# Substitutions in a minibinder against a DUF7668 domain-containing protein

Target, a DUF7668 domain-containing protein from Pseudomonadota: MLKYCFHITPVSKDSEKQSLIPTAWRGVLTAIVDSIARGECEKLAEIPGVRPIADSKCREIYKNVEDYGVRLVELPEATWNTSACQWMEGYWEVLVDLFSEEEGASDLALNVRVYEAGLDYSFEVRAIYVP

Starting minibinder, 94 residues: SEKEIKRRARELAEKFIKEFLEELEKRPELSEEEKQELFEKRLEEFLKEHKEEMREAYKIHGKLFLFVMFGPYVDEEKQEVLYRAFRIIKRILQ

The target site comprised strand residues (Ala84, Cys85, Gln86, Met88, Glu93, Leu95, Asp97, Asn111, Arg113 and Arg126 to Tyr129), helical residues (Lys57, Glu60, Ile61, Asn64 and Thr82) and loop residues (Glu16, Gln18, Val130 and Pro131). All structures and binding changes were computed rather than measured in the laboratory.

Each variant was made from the incumbent, the best design at that point. This was initially the starting design, which could not be placed reliably on the target. Below, target residues are identified as such, and all others belong to the binder.

## Leu64Gly

Carrying Leu64Gly, the binder was predicted to bind more weakly than the incumbent, which was retained. Glycine removed a hydrophobic side chain from helix 3 and may have destabilized it, but neither design had a reliable pose to examine.

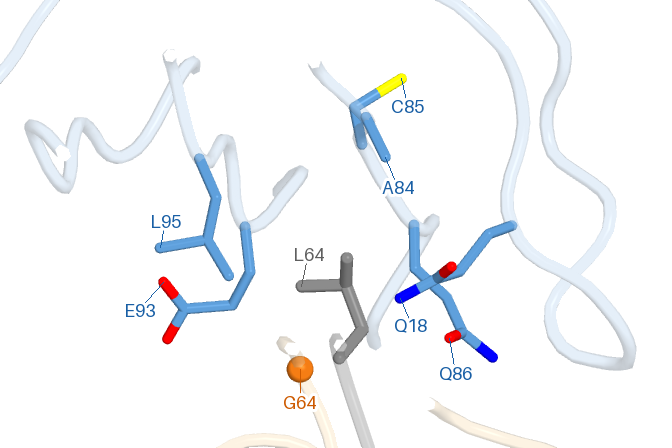
Leu64Gly, with the old side chain in gray, the new residue in orange and target residues, including Gln18, Ala84 and Leu95, in blue. Each close-up shows one of several predicted models, with close polar atoms joined by dashes; only those that persist from model to model count as bonds in the text.

## Lys63Gln

Lys63Gln, in the loop before helix 3, was predicted to disfavor binding and was dropped. A neutral amide replaced a positive charge, but placement remained uncertain, so no contact could explain the decline.

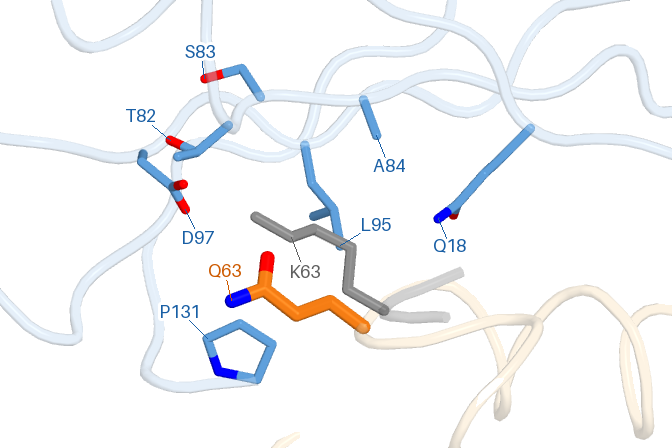
Lys63Gln with target Thr82, Leu95, Asp97 and Pro131.

## Lys6Leu + Lys63Pro

When Lys6Leu + Lys63Pro was introduced, predicted affinity roughly held, and the incumbent stayed. Exchanging lysines in helix 1 and the loop for nonpolar residues still left the binding mode unresolved.

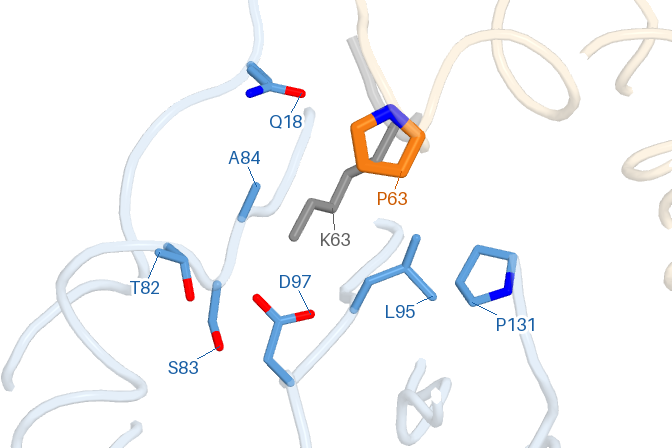
Lys63Pro with target Thr82, Leu95, Asp97 and Pro131.

## Leu64Phe + Tyr83His

The computed verdict on Leu64Phe + Tyr83His was greatly improved binding, and this variant became the incumbent. A well-defined pose emerged, with Phe64 lying against target Gln18, Ala84, Cys85, Gln86, Glu93 and Leu95. His83, in helix 4, only grazed target Tyr129 and Val130. A broad aromatic ring plausibly covered the strand surface better than leucine could, although the two substitutions were not tested separately.

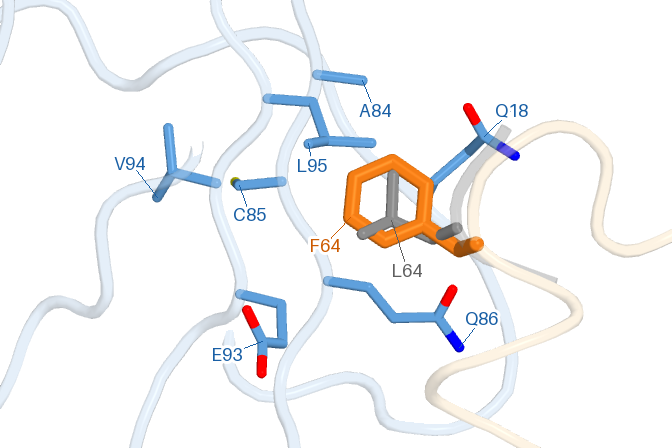
Leu64Phe with target Gln18, Ala84, Cys85, Gln86, Glu93 and Leu95.

## Phe67Met + Lys90Glu

For Phe67Met + Lys90Glu, the prediction was worse binding, and neither was kept. In helix 3, Phe67 had rested on target Glu93 and Leu95, whereas methionine met target Glu93 and Tyr129. Glu90, in helix 4, lost the lysine's hydrogen bond to the backbone of target Pro131.

Elsewhere, Asp75 approached the like-charged target Glu93, and Arg10 lost its salt bridge to target Glu16. Together these changes apparently outweighed new contacts between Arg87 and target Val130.

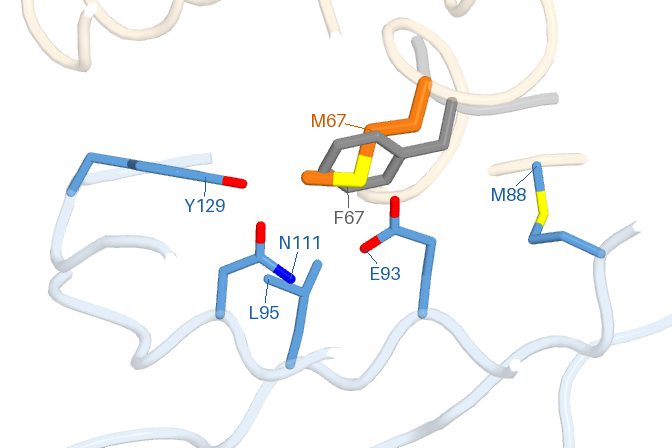
Phe67Met with target Glu93, Leu95 and Tyr129.

## Val68Thr + Phe86His

Computed against the incumbent, Val68Thr + Phe86His was essentially flat for binding and was not adopted. Residue 68, in helix 3, remained at the fringe of target Gln86 and Met88. His86, in helix 4, preserved the packing against target Tyr129 and Pro131 and added a hydrogen bond to that tyrosine, without evident net benefit.

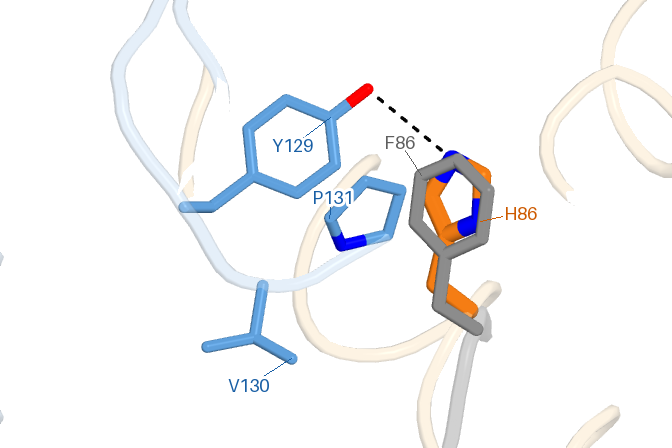
Phe86His with target Tyr129, Val130 and Pro131.

## Val74Leu

Carrying Val74Leu, the binder was predicted to bind more strongly and became the incumbent. The loop valine had brushed target Arg126, while leucine made no persistent contact, so the benefit was probably indirect, perhaps through loop conformation. Phe67 gained packing against target Asn111, and Gln79 a hydrogen bond to target Arg113. Less favorably, Glu76 neared target Glu124, and Arg10 lost its salt bridge to target Glu16.

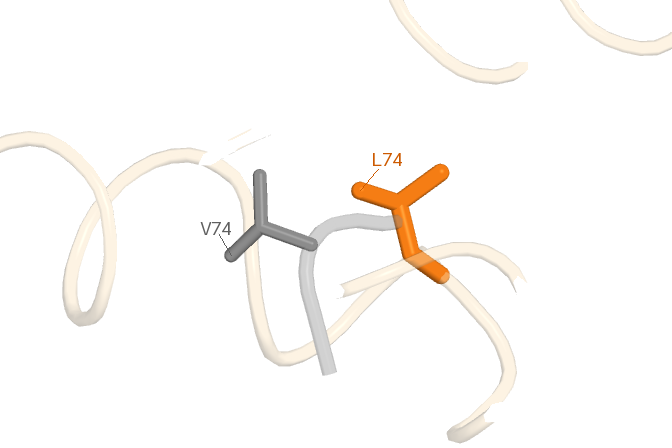
Val74Leu, with the old binder superposed on the new pose and no target residue near enough to draw.

## Phe64Leu + Glu76Ala

Phe64Leu + Glu76Ala was predicted to disfavor binding strongly and was discarded. Leucine retained part of the ring's footprint but no longer reached target Gln86 or Glu93. In the loop, Ala76 exchanged a salt bridge with target Arg126 for a backbone hydrogen bond and removed the like charge beside target Glu124.

Salt bridges from Lys6 to target Glu16 and from Glu80 to target Lys57 also disappeared, as did the bond from Gln79 to target Arg113. New contacts by Phe67, Glu77 and Gln79 apparently did not compensate.

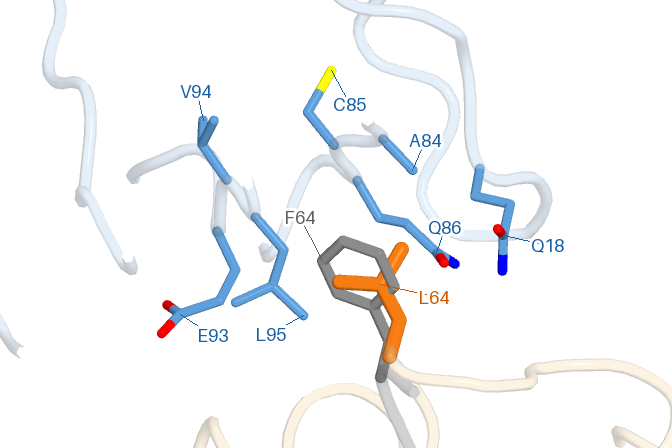
Phe64Leu with target Gln18, Gln86, Glu93 and Leu95.

## Phe64Trp + Phe67Asp

With Phe64Trp + Phe67Asp, predicted affinity fell sharply, and the incumbent stood. Both phenylalanines had lain against target Glu93 and Leu95, and without them the binder could no longer be placed reliably. Tryptophan may have been too bulky, and aspartate may have been repelled by target Glu93.

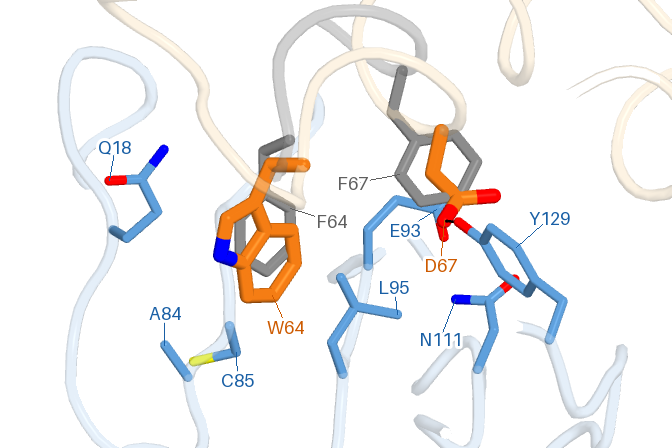
Phe64Trp + Phe67Asp with target Gln18, Glu93, Leu95 and Asn111.

## Glu76Ala + Glu80Ala

The modelled verdict on Glu76Ala + Glu80Ala was reduced binding, so both glutamates stayed. Each had formed a salt bridge with target Arg126, and Glu80, in helix 4, another with target Lys57. Neither alanine held a contact, suggesting that acidic side chains suited this basic patch. The decline was smaller than with Phe64Leu + Glu76Ala, pointing indirectly to the value of Phe64.

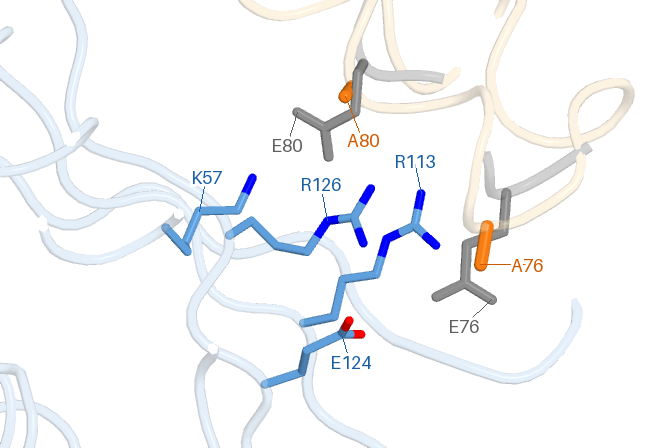
Glu76Ala + Glu80Ala with target Lys57, Arg113, Glu124 and Arg126.

## Phe64Val + His83Lys

For Phe64Val + His83Lys, the prediction was far worse binding, and the variant was rejected. The pose shifted, and valine reached only target Gln18 and Gln86. His83 had hydrogen-bonded to target Asn111 and leaned on target Ala127 and Tyr129, whereas lysine bonded to target Asn64 instead. Reduced nonpolar coverage at both positions was a plausible cause.

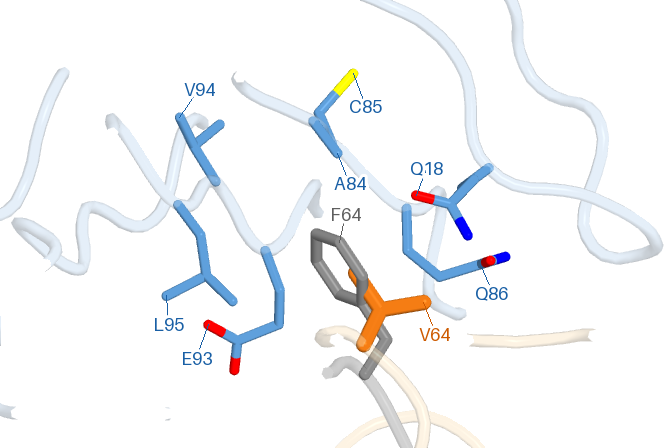
Phe64Val with target Gln18, Ala84, Gln86 and Leu95.

## Glu80Asp + Phe86Tyr

Computed against the incumbent, Glu80Asp + Phe86Tyr was negative for binding and was set aside. Tyr86 preserved the packing against target Tyr129 and Pro131, but Asp80 lost the salt bridges to target Lys57 and Arg126, perhaps through its shorter reach. Phe67 and His83 also lost interactions with target Asn111, and Gln79 its bond to target Arg113, so the cost may have been distributed.

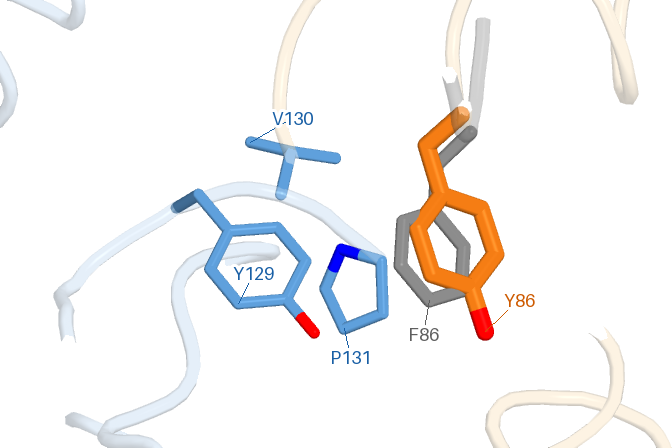
Phe86Tyr with target Tyr129, Val130 and Pro131.

## His83Leu + Phe86Val

Carrying His83Leu + Phe86Val, the binder was expected to bind more strongly and became the incumbent. Leu83 gave up contacts with target Asn111 and Ala127 but stayed against target Tyr129, while Val86 still met target Tyr129 and Pro131.

The pose shifted, with Gln79 leaving target Arg113 for target Glu60, Asn64 and Ala127. Lys63 lost its hydrogen bond to the backbone of target Thr82, and Glu80 its salt bridge to target Lys57. The aliphatic pair may have let helix 4 settle more favorably, though neither substitution could be credited alone.

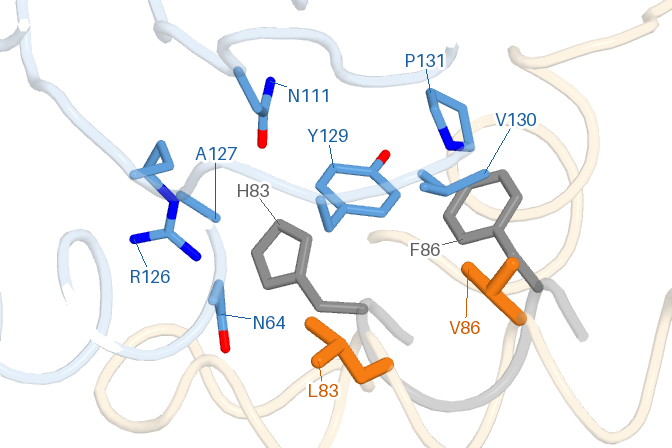
His83Leu + Phe86Val with target Asn111, Ala127, Tyr129 and Pro131.

## Glu77Gln + Gln79Met

Glu77Gln + Gln79Met had a roughly neutral influence on predicted binding and was not retained. Loop residue 77 lost only marginal contact with target Lys57 and Glu60. In helix 4, Met79 kept the packing against target Glu60 and Ala127 but lost hydrogen bonds to target Lys57, Glu60 and Asn64. Packing may have sufficed, or a new backbone hydrogen bond from Asp75 to target Arg126 may have compensated.

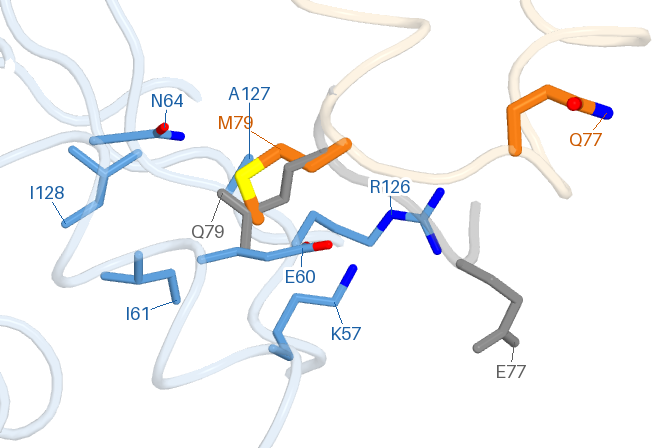
Glu77Gln + Gln79Met with target Lys57, Glu60, Asn64 and Ala127.

## Ile60Val + Glu76Met

When Ile60Val + Glu76Met was introduced, predicted affinity changed little, and the incumbent remained. Residue 60, in helix 2, still only skimmed target Gln18. Met76 kept a backbone hydrogen bond to target Arg126 but lost another to target Lys57, along with salt bridges to target Arg113 and Arg126. The bridge from Lys6 to target Glu16 also vanished, suggesting that these ion pairs were dispensable in this pose.

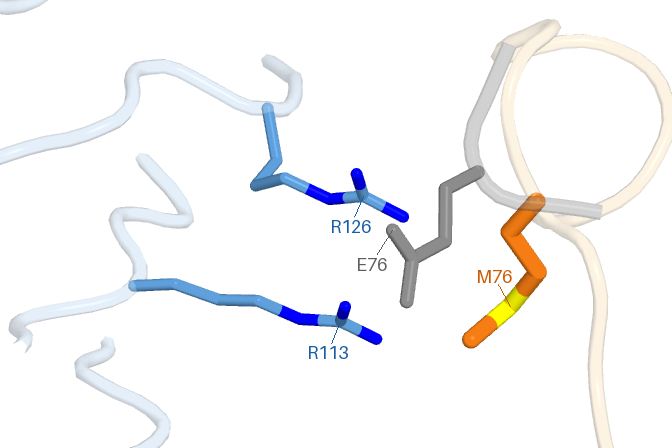
Glu76Met with target Arg113 and Arg126.

## Lys6Glu + Phe67Lys

The computed verdict on Lys6Glu + Phe67Lys was reduced binding, and the pair was dropped. Glu6 lost contact with target Glu16. Lys67 formed a salt bridge with target Glu93 and a hydrogen bond with target Asn111, but left target Leu95 and sat near the positive target Arg113. Since the Lys6 bridge had seemed dispensable, replacing the ring with a charge was the likelier cause.

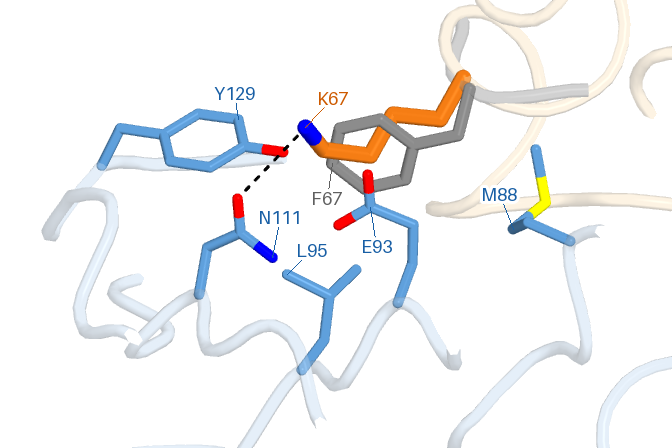
Phe67Lys with target Glu93, Leu95 and Asn111.

## Lys63Phe + Gln79Arg

For Lys63Phe + Gln79Arg, the prediction was far worse binding, and the incumbent was kept. Phe63 still touched target Pro131 but lost the lysine's packing against target Leu95 and its salt bridge with target Asp97. Arg79 left target Lys57, Glu60, Asn64 and Ala127 for target Tyr91, close to target Arg113. The lost ion pair, the displaced side chain and charge repulsion could each have contributed.

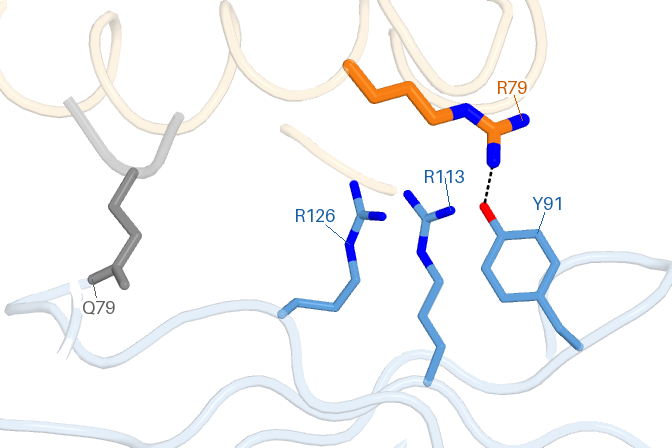
Gln79Arg with target Tyr91, Arg113 and Arg126, the old binder superposed on the new pose.

## Final design and preferences of the target

The best design carried Leu64Phe + Val74Leu + Tyr83Leu + Phe86Val. It had a confidently modelled interface and was predicted to bind far better than the starting design.

Final sequence: SEKEIKRRARELAEKFIKEFLEELEKRPELSEEEKQELFEKRLEEFLKEHKEEMREAYKIHGKFFLFVMFGPYLDEEKQEVLLRAVRIIKRILQ

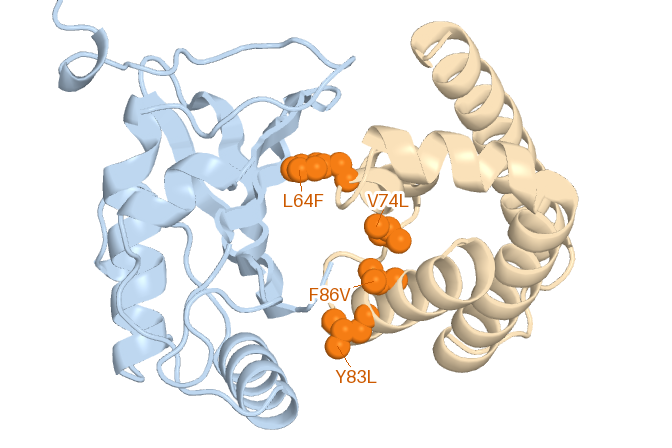
The final complex, with the target in pale blue, the binder in pale orange and side chains differing from the start as orange spheres.

The predictions favored phenylalanines at binder positions 64 and 67, covering the strands around target Leu95, and aliphatic residues at 83 and 86, joining Leu82 against target Tyr129. Leucine was preferred to valine at 74 despite making no lasting contact. Around this core, the favored design paired Lys63 with target Asp97, Lys90 with the backbone of target Pro131, and an uncharged residue at 79 with target Glu60 and Ala127. Salt bridges from Lys6 and Glu76 appeared less important in the final pose.

The predictions disfavored variants with smaller residues or tryptophan at 64, methionine or a charge at 67, a shortened side chain at 80, or phenylalanine at 63 together with arginine at 79. Most of these preferences came from paired substitutions, so their assignment to single positions remained an inference.